Substitutions in a minibinder against an ArsR family regulator

The target is an ArsR family transcriptional regulator from Paraburkholderia terrae.

Target sequence: MPALPRHDRLPDGSAQFQIVNEINIDVIHKALANPVRRNILGWLRSPQAYFQDQEFPLDFGVCAKSIDRRCGLAQSTVSEHLKTLLSANLITSRRISQCVFFNRNESVIQAFLKHAHAKL

Starting binder sequence: SIPPYLATPEAQARRVGFVREVIALDRRGELRNADGQLMDEAAPRANLRQLAEFDRRNGLAGTEPARIVREALQ

A model of the two together, with the target as the first chain:
Amino acid sequence: MPALPRHDRLPDGSAQFQIVNEINIDVIHKALANPVRRNILGWLRSPQAYFQDQEFPLDFGVCAKSIDRRCGLAQSTVSEHLKTLLSANLITSRRISQCVFFNRNESVIQAFLKHAHAKL
Amino acid sequence: SIPPYLATPEAQARRVGFVREVIALDRRGELRNADGQLMDEAAPRANLRQLAEFDRRNGLAGTEPARIVREALQ
Repeated sequence: MPALPRHDRLPDGSAQFQIVNEINIDVIHKALANPVRRNILGWLRSPQAYFQDQEFPLDFGVCAKSIDRRCGLAQSTVSEHLKTLLSANLITSRRISQCVFFNRNESVIQAFLKHAHAKL
Repeated sequence: SIPPYLATPEAQARRVGFVREVIALDRRGELRNADGQLMDEAAPRANLRQLAEFDRRNGLAGTEPARIVREALQ
């Protein structure tokens, strides 16, 4: 039934299809309606510019401790902001050891920007 | 050459633990997000290469954790 999924079955003839990321427009708008969260997203565009003193490679992403230091807010407040961005799928995370590293989710951000450009 | 915030005994000790965990993840062939879910992207071996490059960029190549990383990459 729901064979749709996709459009893409690849090799055999169905051509196209592409499910890159599912986005929730309203959740993204709500996540972006806060200057701290917008700042976090902006800093994550250029980790070398804002987090050079991170003790582990920035190639893994920016760790929560680095973000806490730059925000200058209570740790619990920053944690809630990161949770909001994660729930909107605007950032991704990975855990290595005791550290959680965050990166921008570029495919979701791009899909949102494309939607906004087309509809607003 | 080694930035001061990386040179302290405490930072080096944290780095040893971190390096050992990255090696353990490489041996298991898995990577997990903050919620513990298995990620389906790049193999963990890229993490070891990134650590080796980090060591080179920061003057850490002569340290014990850097040697451990290079040995794991062999």

All structures and binding outcomes here are computed predictions, not measurements.

1. Suppose the starting binder, our first baseline, takes Gln50Trp. Is that an upgrade for binding? Prediction: yes, a large one. In the binder's second helix, Gln50 lies against the target's Asp59. Tryptophan keeps that contact and reaches the target's Phe60, while binder Phe54 gains a contact with target Glu55. The broad ring probably covers this partly hydrophobic surface better than a polar amide does. This mutant becomes the baseline.

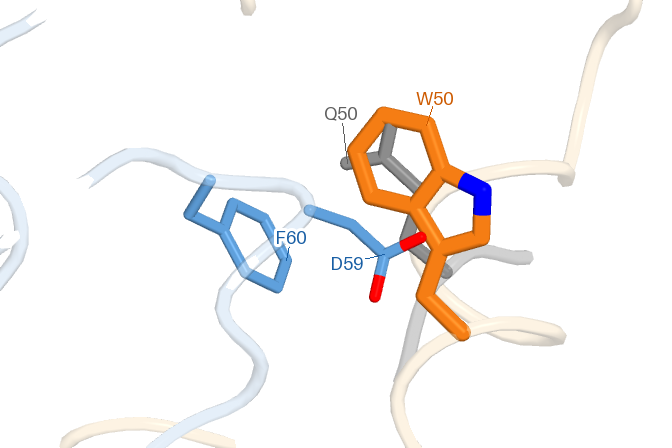
Gln50Trp beside target Asp59 and Phe60, with the old side chain gray, the new one orange and target residues blue. These views use one predicted model apiece and draw its polar contacts as dashes; the text follows the consensus of the predictions, so the two can differ.

2. What does Phe54Trp do to affinity? Prediction: it lowers it sharply. One turn further along the second helix, either ring rests on the target's Glu55, Phe56 and Pro57, so the extra bulk finds no new partner. Elsewhere, binder Tyr5 loses its hydrogen bond to the backbone of target Gln52. The larger ring may disturb the fit, though the contacts hardly explain so large a drop. Phe54 stays.

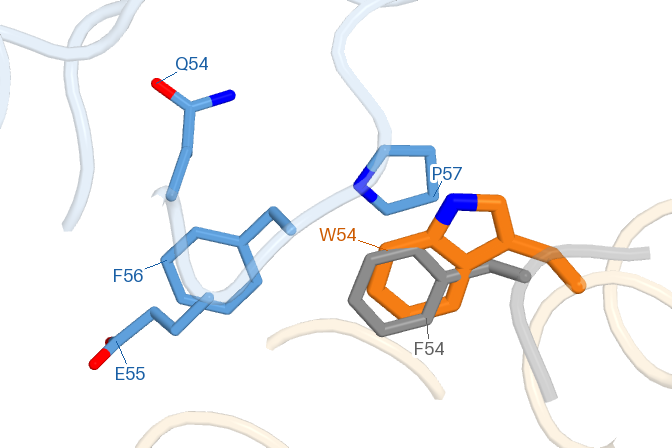
Phe54Trp with target Gln54, Glu55, Phe56 and Pro57.

3. Will the Arg32Thr mutant bind worse? Prediction: no, about equally. This binder loop residue hydrogen-bonds through its backbone to the target's Arg94. Threonine preserves that bond and adds another to the same residue, without apparent benefit. A backbone interaction can survive a change of side chain, which may explain the tolerance. The baseline keeps Arg32.

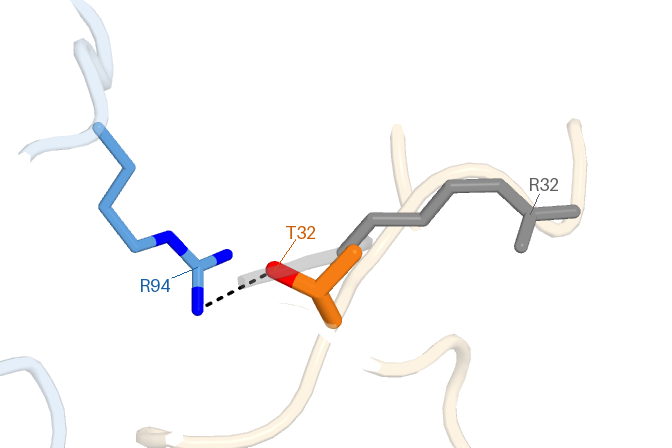
Arg32Thr with target Arg94.

4. Which binds more strongly, Glu30Gln or the baseline? Prediction: neither; they look equivalent. Glu30, in the same binder loop, also makes a backbone hydrogen bond to target Arg94, whereas glutamine has no persistent contact. Neither that bond nor the negative charge seems essential. The substitution is not kept.

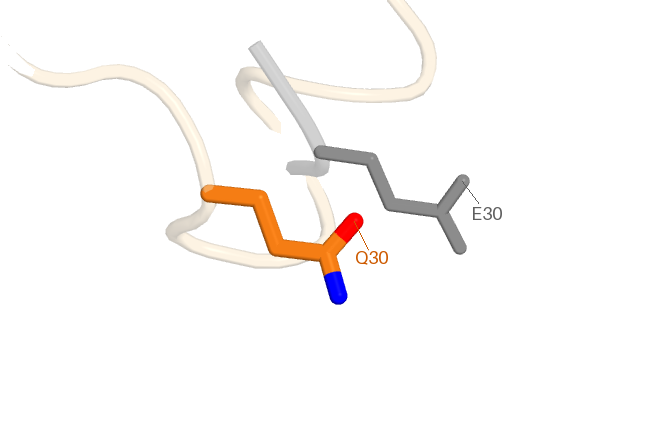
Glu30Gln, with no target residue near enough to draw.

5. Would swapping in Phe54Tyr be an upgrade? Prediction: no, a downgrade. Tyrosine still sits against the target's Phe56 and Pro57, but trades packing on Glu55 for a hydrogen bond to its backbone. Together with the tryptophan result, this suggests that the site prefers a compact, wholly nonpolar ring to one that is larger and can hydrogen-bond. Phe54 remains.

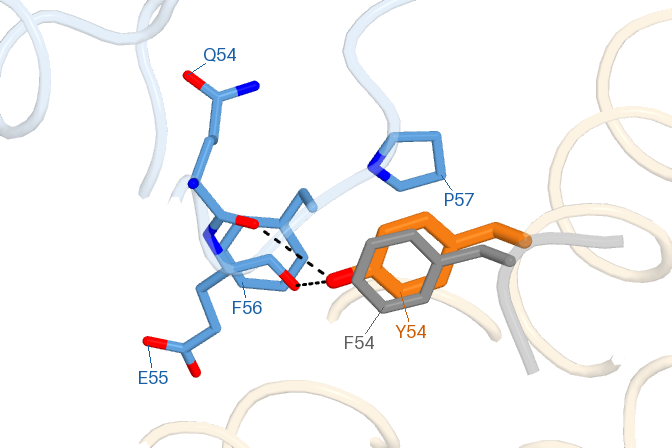
Phe54Tyr with target Gln54, Glu55, Phe56 and Pro57.

6. How does Phe18Lys affect affinity? Prediction: it lowers it greatly. From the binder's first helix, Phe18 nestles among the target's Phe56, Phe60, Ile96 and Phe101. The lysine mutant cannot be placed on the target with confidence, so its contacts are unknown. Replacing a ring with a charged chain in such oily surroundings is likely to be costly. The baseline stands.

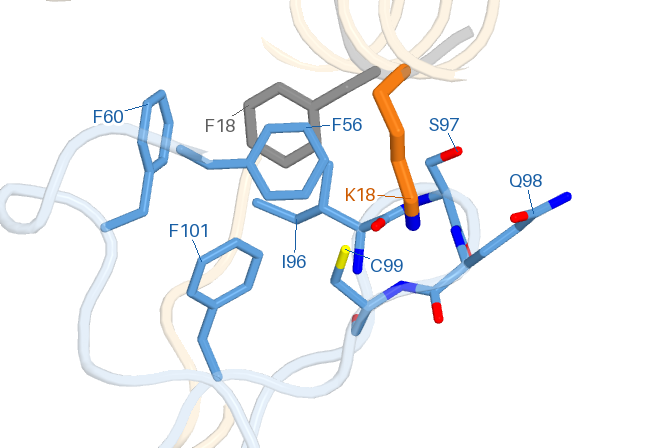
Phe18Lys laid onto the baseline's pose, with target residues including Phe56, Phe60, Ile96 and Phe101.

7. Is the Arg15Asn mutant going to bind worse? Prediction: yes, much worse. Arg15, in the binder's first helix, lies against target Phe56. With asparagine, no reliable binding arrangement emerges, leaving the cause uncertain. Arginine's long side chain can cover an aromatic ring, while asparagine is shorter and less favorable in a helix; either difference could matter. Arg15 is retained.

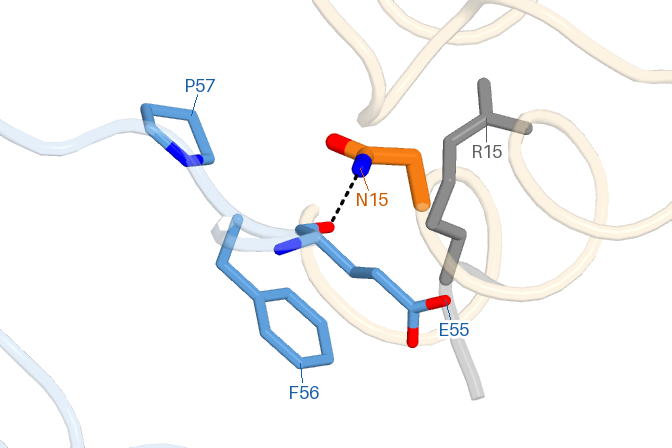
Arg15Asn with target Glu55, Phe56 and Pro57.

8. Rank Ala46Arg against the baseline: which binds more strongly? Prediction: the mutant appears stronger. Ala46, in the binder's second helix, has no lasting target contact. Arginine only grazes the target's Asp59, but the binder shifts position. Its Tyr5 moves its hydrogen bond from the backbone of target Gln52 to that of Asp53, and meets target Arg69. Binder Arg14 gives up a salt bridge with target Glu55 and touches Gln98, while binder Glu21 leaves target Ser97. The gain may come from this rearrangement, perhaps encouraged by a positive charge near Asp59. The baseline is now Ala46Arg/Gln50Trp.

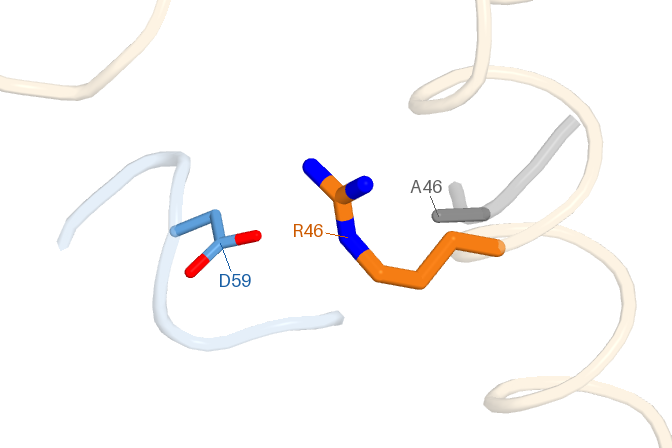
Ala46Arg near target Asp59, with the earlier binder laid onto the mutant's pose.

9. Suppose Tyr5Arg goes in. Is that an upgrade? Prediction: no, more of a wash. In the binder's N-terminal loop, arginine preserves tyrosine's hydrogen bond to the target's Asp53 backbone and its contact with Arg69, though not the packing on Asp53. It adds a salt bridge to target Glu55 but brings a positive charge close to Arg69. Attraction and repulsion may cancel. Tyr5 stays.

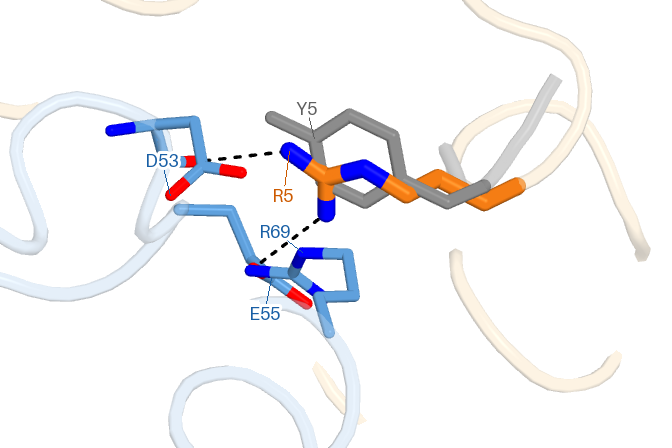
Tyr5Arg with target Asp53, Glu55 and Arg69.

10. What happens to affinity with Arg14Ile? Prediction: essentially nothing. Arg14, in the binder's first helix, contacts the target's Gln98 and Cys99 but sits near the like charge of Lys65. Isoleucine removes that repulsion and only brushes the other two residues, so relief may offset lost packing. Binder Arg46 also forms a salt bridge with target Asp59, with no net gain. The baseline is unchanged.

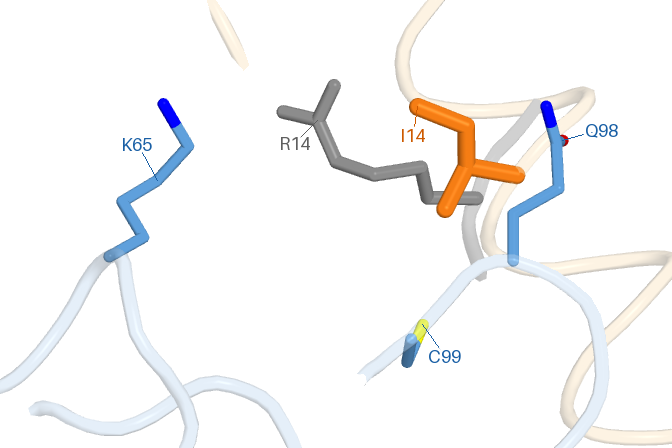
Arg14Ile with target Lys65, Gln98 and Cys99.

11. Does the Glu10Arg mutant bind worse? Prediction: no, about the same. Neither side chain at this position in the binder's first helix holds a contact with the target, which probably explains why reversing the charge is tolerated. Binder Glu21 touches target Ser97 and binder Arg46 pairs with target Asp59, but these additions bring no evident advantage. Glu10 is kept.

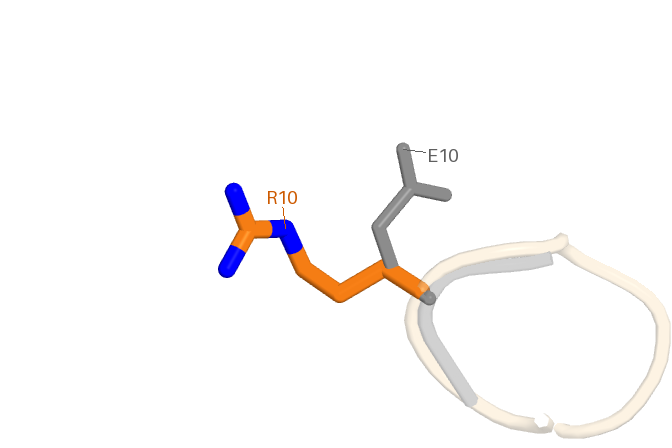
Glu10Arg, with no target residue close enough to show.

12. Between Ala24Arg and the baseline, which is the stronger binder? Prediction: they look equivalent. Alanine in the binder's first helix makes no stable target contact here, and even the much longer arginine finds none. Added length and charge seem to do little without a partner. Ala24 remains.

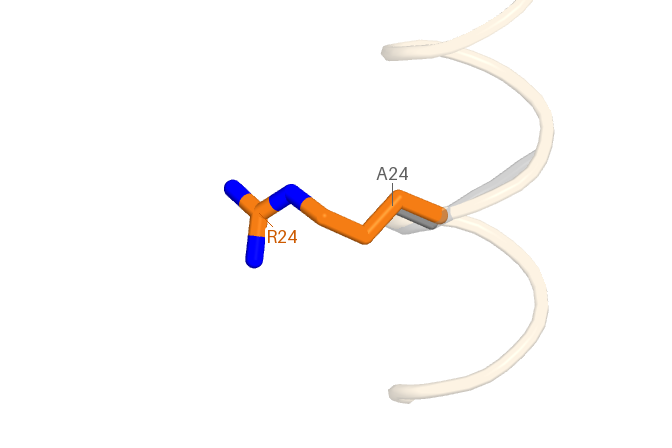
Ala24Arg, with no target residue within drawing range.

13. Would Leu51Arg be an upgrade for binding? Prediction: no, a downgrade. Leu51, in the binder's second helix, rests on the target's Pro57. Arginine abandons that contact and hydrogen-bonds to the backbone of target Glu55, while binder Glu21 picks up target Ser97. Proline's nonpolar ring suits leucine, and a polar bond that competes with water is apparently a poor exchange. The baseline keeps Leu51.

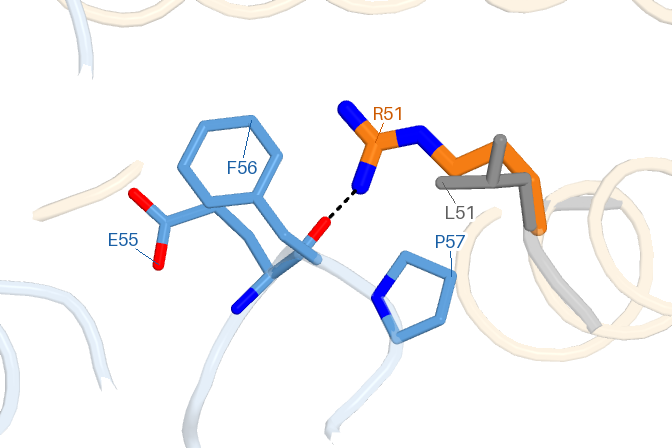
Leu51Arg with target Glu55, Phe56 and Pro57.

14. What does Phe18Tyr do to affinity? Prediction: it lowers it substantially. Tyrosine touches the same target residues as phenylalanine now does: Phe56, Pro57, Phe60, Ile96 and Phe101. However, binder Val22 and Ala34 both lose contact with target Phe60, and Ala34 loses its backbone-to-backbone hydrogen bond with target Asp59. As with lysine, a polar group seems unwelcome in this hydrophobic cluster, and accommodating the hydroxyl may loosen neighboring contacts. Phe18 stays.

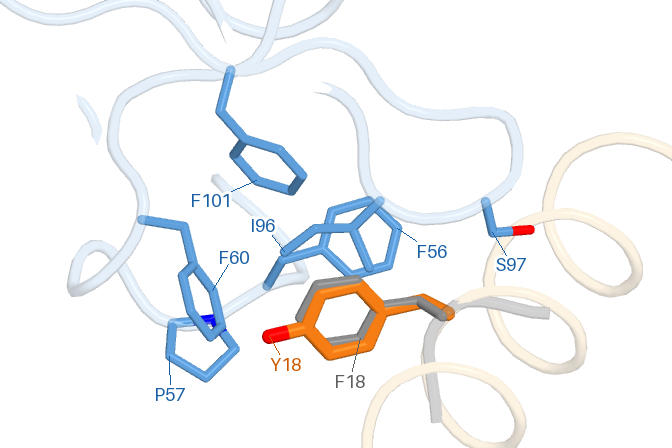
Phe18Tyr with target residues including Phe56, Pro57, Phe60, Ile96 and Phe101.

15. Will the Glu21Ser mutant bind worse? Prediction: yes, worse. Glu21, in the binder's first helix, leans on the target's Ile96. The shorter serine touches target Ser97 instead, and the binder shifts. Its Tyr5 loses both the hydrogen bond to target Asp53 and the contact with Arg69. In return, binder Arg14 leaves target Lys65 and pairs with Glu55, binder Leu25 reaches target Ile96, and binder Trp50 meets target Asp59. These gains evidently fall short, suggesting that glutamate helps hold the preferred orientation. The substitution is dropped.

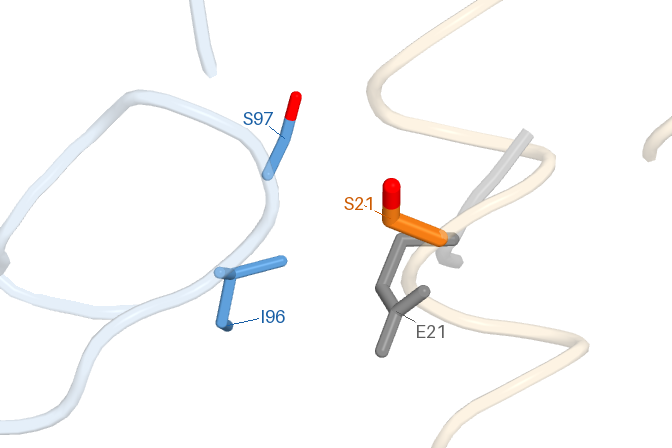
Glu21Ser with target Ile96 and Ser97.

16. Rank Glu21Leu against the baseline: which binds more strongly? Prediction: the baseline does. Leucine keeps the contact with target Ile96 and adds Ser97. Binder Phe54 gains target Asp53, while binder Arg14 loses target Cys99. These changes do not clearly explain the decline. Since serine also falls short, the site may suit glutamate's combination of a long stem and a charged tip. Glu21 is retained.

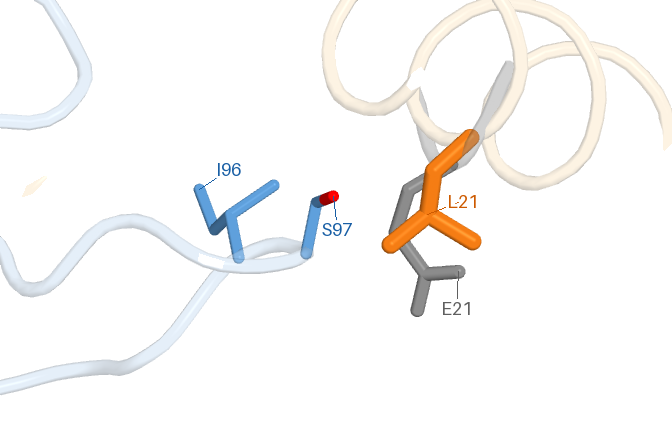
Glu21Leu with target Ile96 and Ser97.

17. Suppose we swap in Asn47Ile. Is that an upgrade? Prediction: no, a wash. Asn47, in the binder's second helix, touches the target's Pro57 and Phe60; isoleucine keeps only Phe60. Binder Val22 loses target Phe60, binder Leu51 loses target Pro57, and binder Asp35 loses its hydrogen bond to target Asn103, while binder Glu21 gains target Ser97. A more hydrophobic contact with Phe60 might compensate, but the contacts leave the even result unexplained. Asn47 stays.

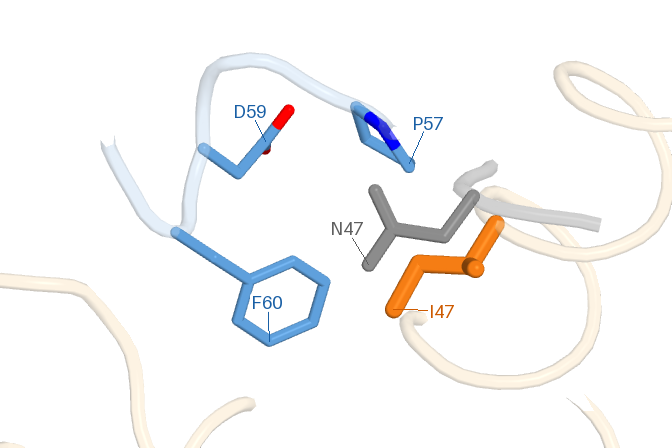
Asn47Ile with target Pro57, Asp59 and Phe60.

18. How does Ala34Asp change affinity? Prediction: it lowers it steeply. In the binder's central loop, Ala34 makes backbone hydrogen bonds to the target's Asp59 and Asn103, and fits against Phe60 and Asn103. Aspartate retains only the packing on Asn103. Binder Asp35 also loses its bond to that residue and binder Arg14 leaves target Gln98, although binder Arg46 gains a salt bridge with target Asp59. A larger, negative side chain near Phe60 and Asp59 probably keeps the loop from seating. Ala34 remains.

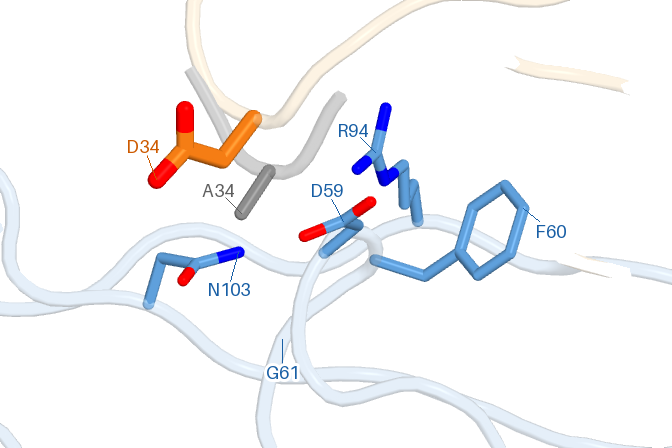
Ala34Asp with target Asp59, Phe60, Gly61, Arg94 and Asn103.

19. Is the Arg46Leu mutant going to bind worse? Prediction: yes, worse. Leucine loses arginine's light touch on target Asp59, and the binder moves. Its Tyr5 leaves the target's Asp53 and Arg69 to bond with the Gln52 backbone again, and its Arg14 returns from target Gln98 to the salt bridge with Glu55. These are contacts seen with alanine at position 46, supporting the idea that arginine acts by favoring a different pose. Arg46 is kept.

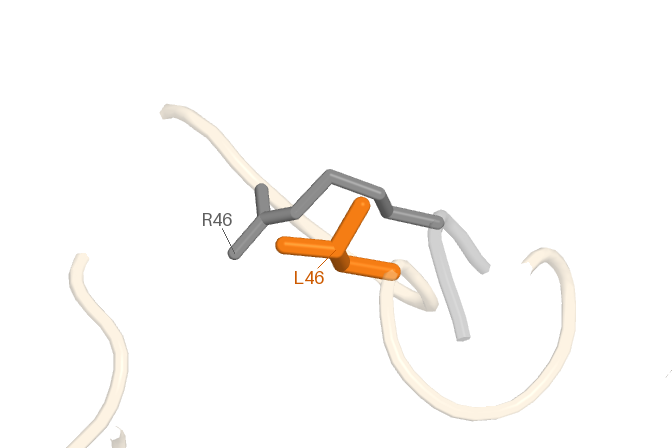
Arg46Leu with the earlier binder laid onto the mutant's pose and no target residue near enough to draw.

The best design overall is Ala46Arg/Gln50Trp. Its modelled interface is confident, and it is predicted to bind far better than the starting binder.

Final binder sequence: SIPPYLATPEAQARRVGFVREVIALDRRGELRNADGQLMDEAAPRRNLRWLAEFDRRNGLAGTEPARIVREALQ

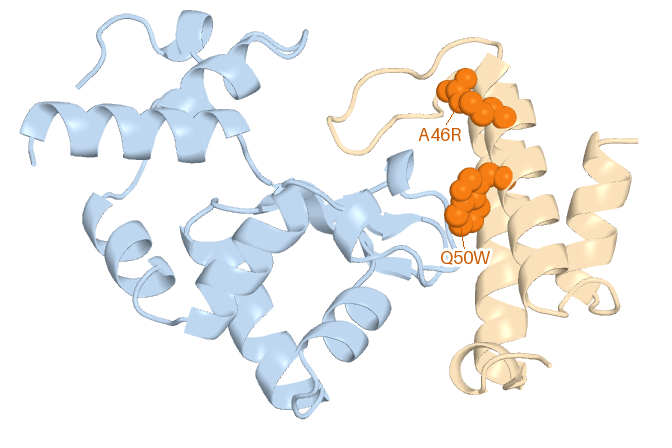
The final complex, with the target pale blue, the binder pale orange and the substituted side chains, Arg46 and Trp50, as orange spheres.

What does this target want from a binder? The predictions favor close, nonpolar coverage of its Phe56, Pro57, Phe60, Ile96 and Phe101. On the binder, that means phenylalanine at 18 in the middle of this cluster, leucine at 51 against Pro57, and phenylalanine at 54 along the edge. A broad tryptophan suits binder position 50, where it ends up over the target's Glu55, Phe56 and Pro57.

Around this core, the predictions favor a small alanine at binder position 34, whose backbone bonds to target Asp59 and Asn103. They also favor long, charged binder side chains at three sites: Arg15 against target Phe56, Glu21 against target Ile96, and Arg46 near target Asp59. Binder positions 5, 10, 14, 24, 30, 32 and 47 tolerate the substitutions tried without a predicted gain.

The changes to avoid, by these predictions, are polar or charged groups at binder positions 18, 34 and 51, larger rings at 54, and shorter, uncharged replacements at 15, 21 and 46. An extra hydrogen bond or salt bridge is not enough on its own, especially when it comes at the expense of hydrophobic packing.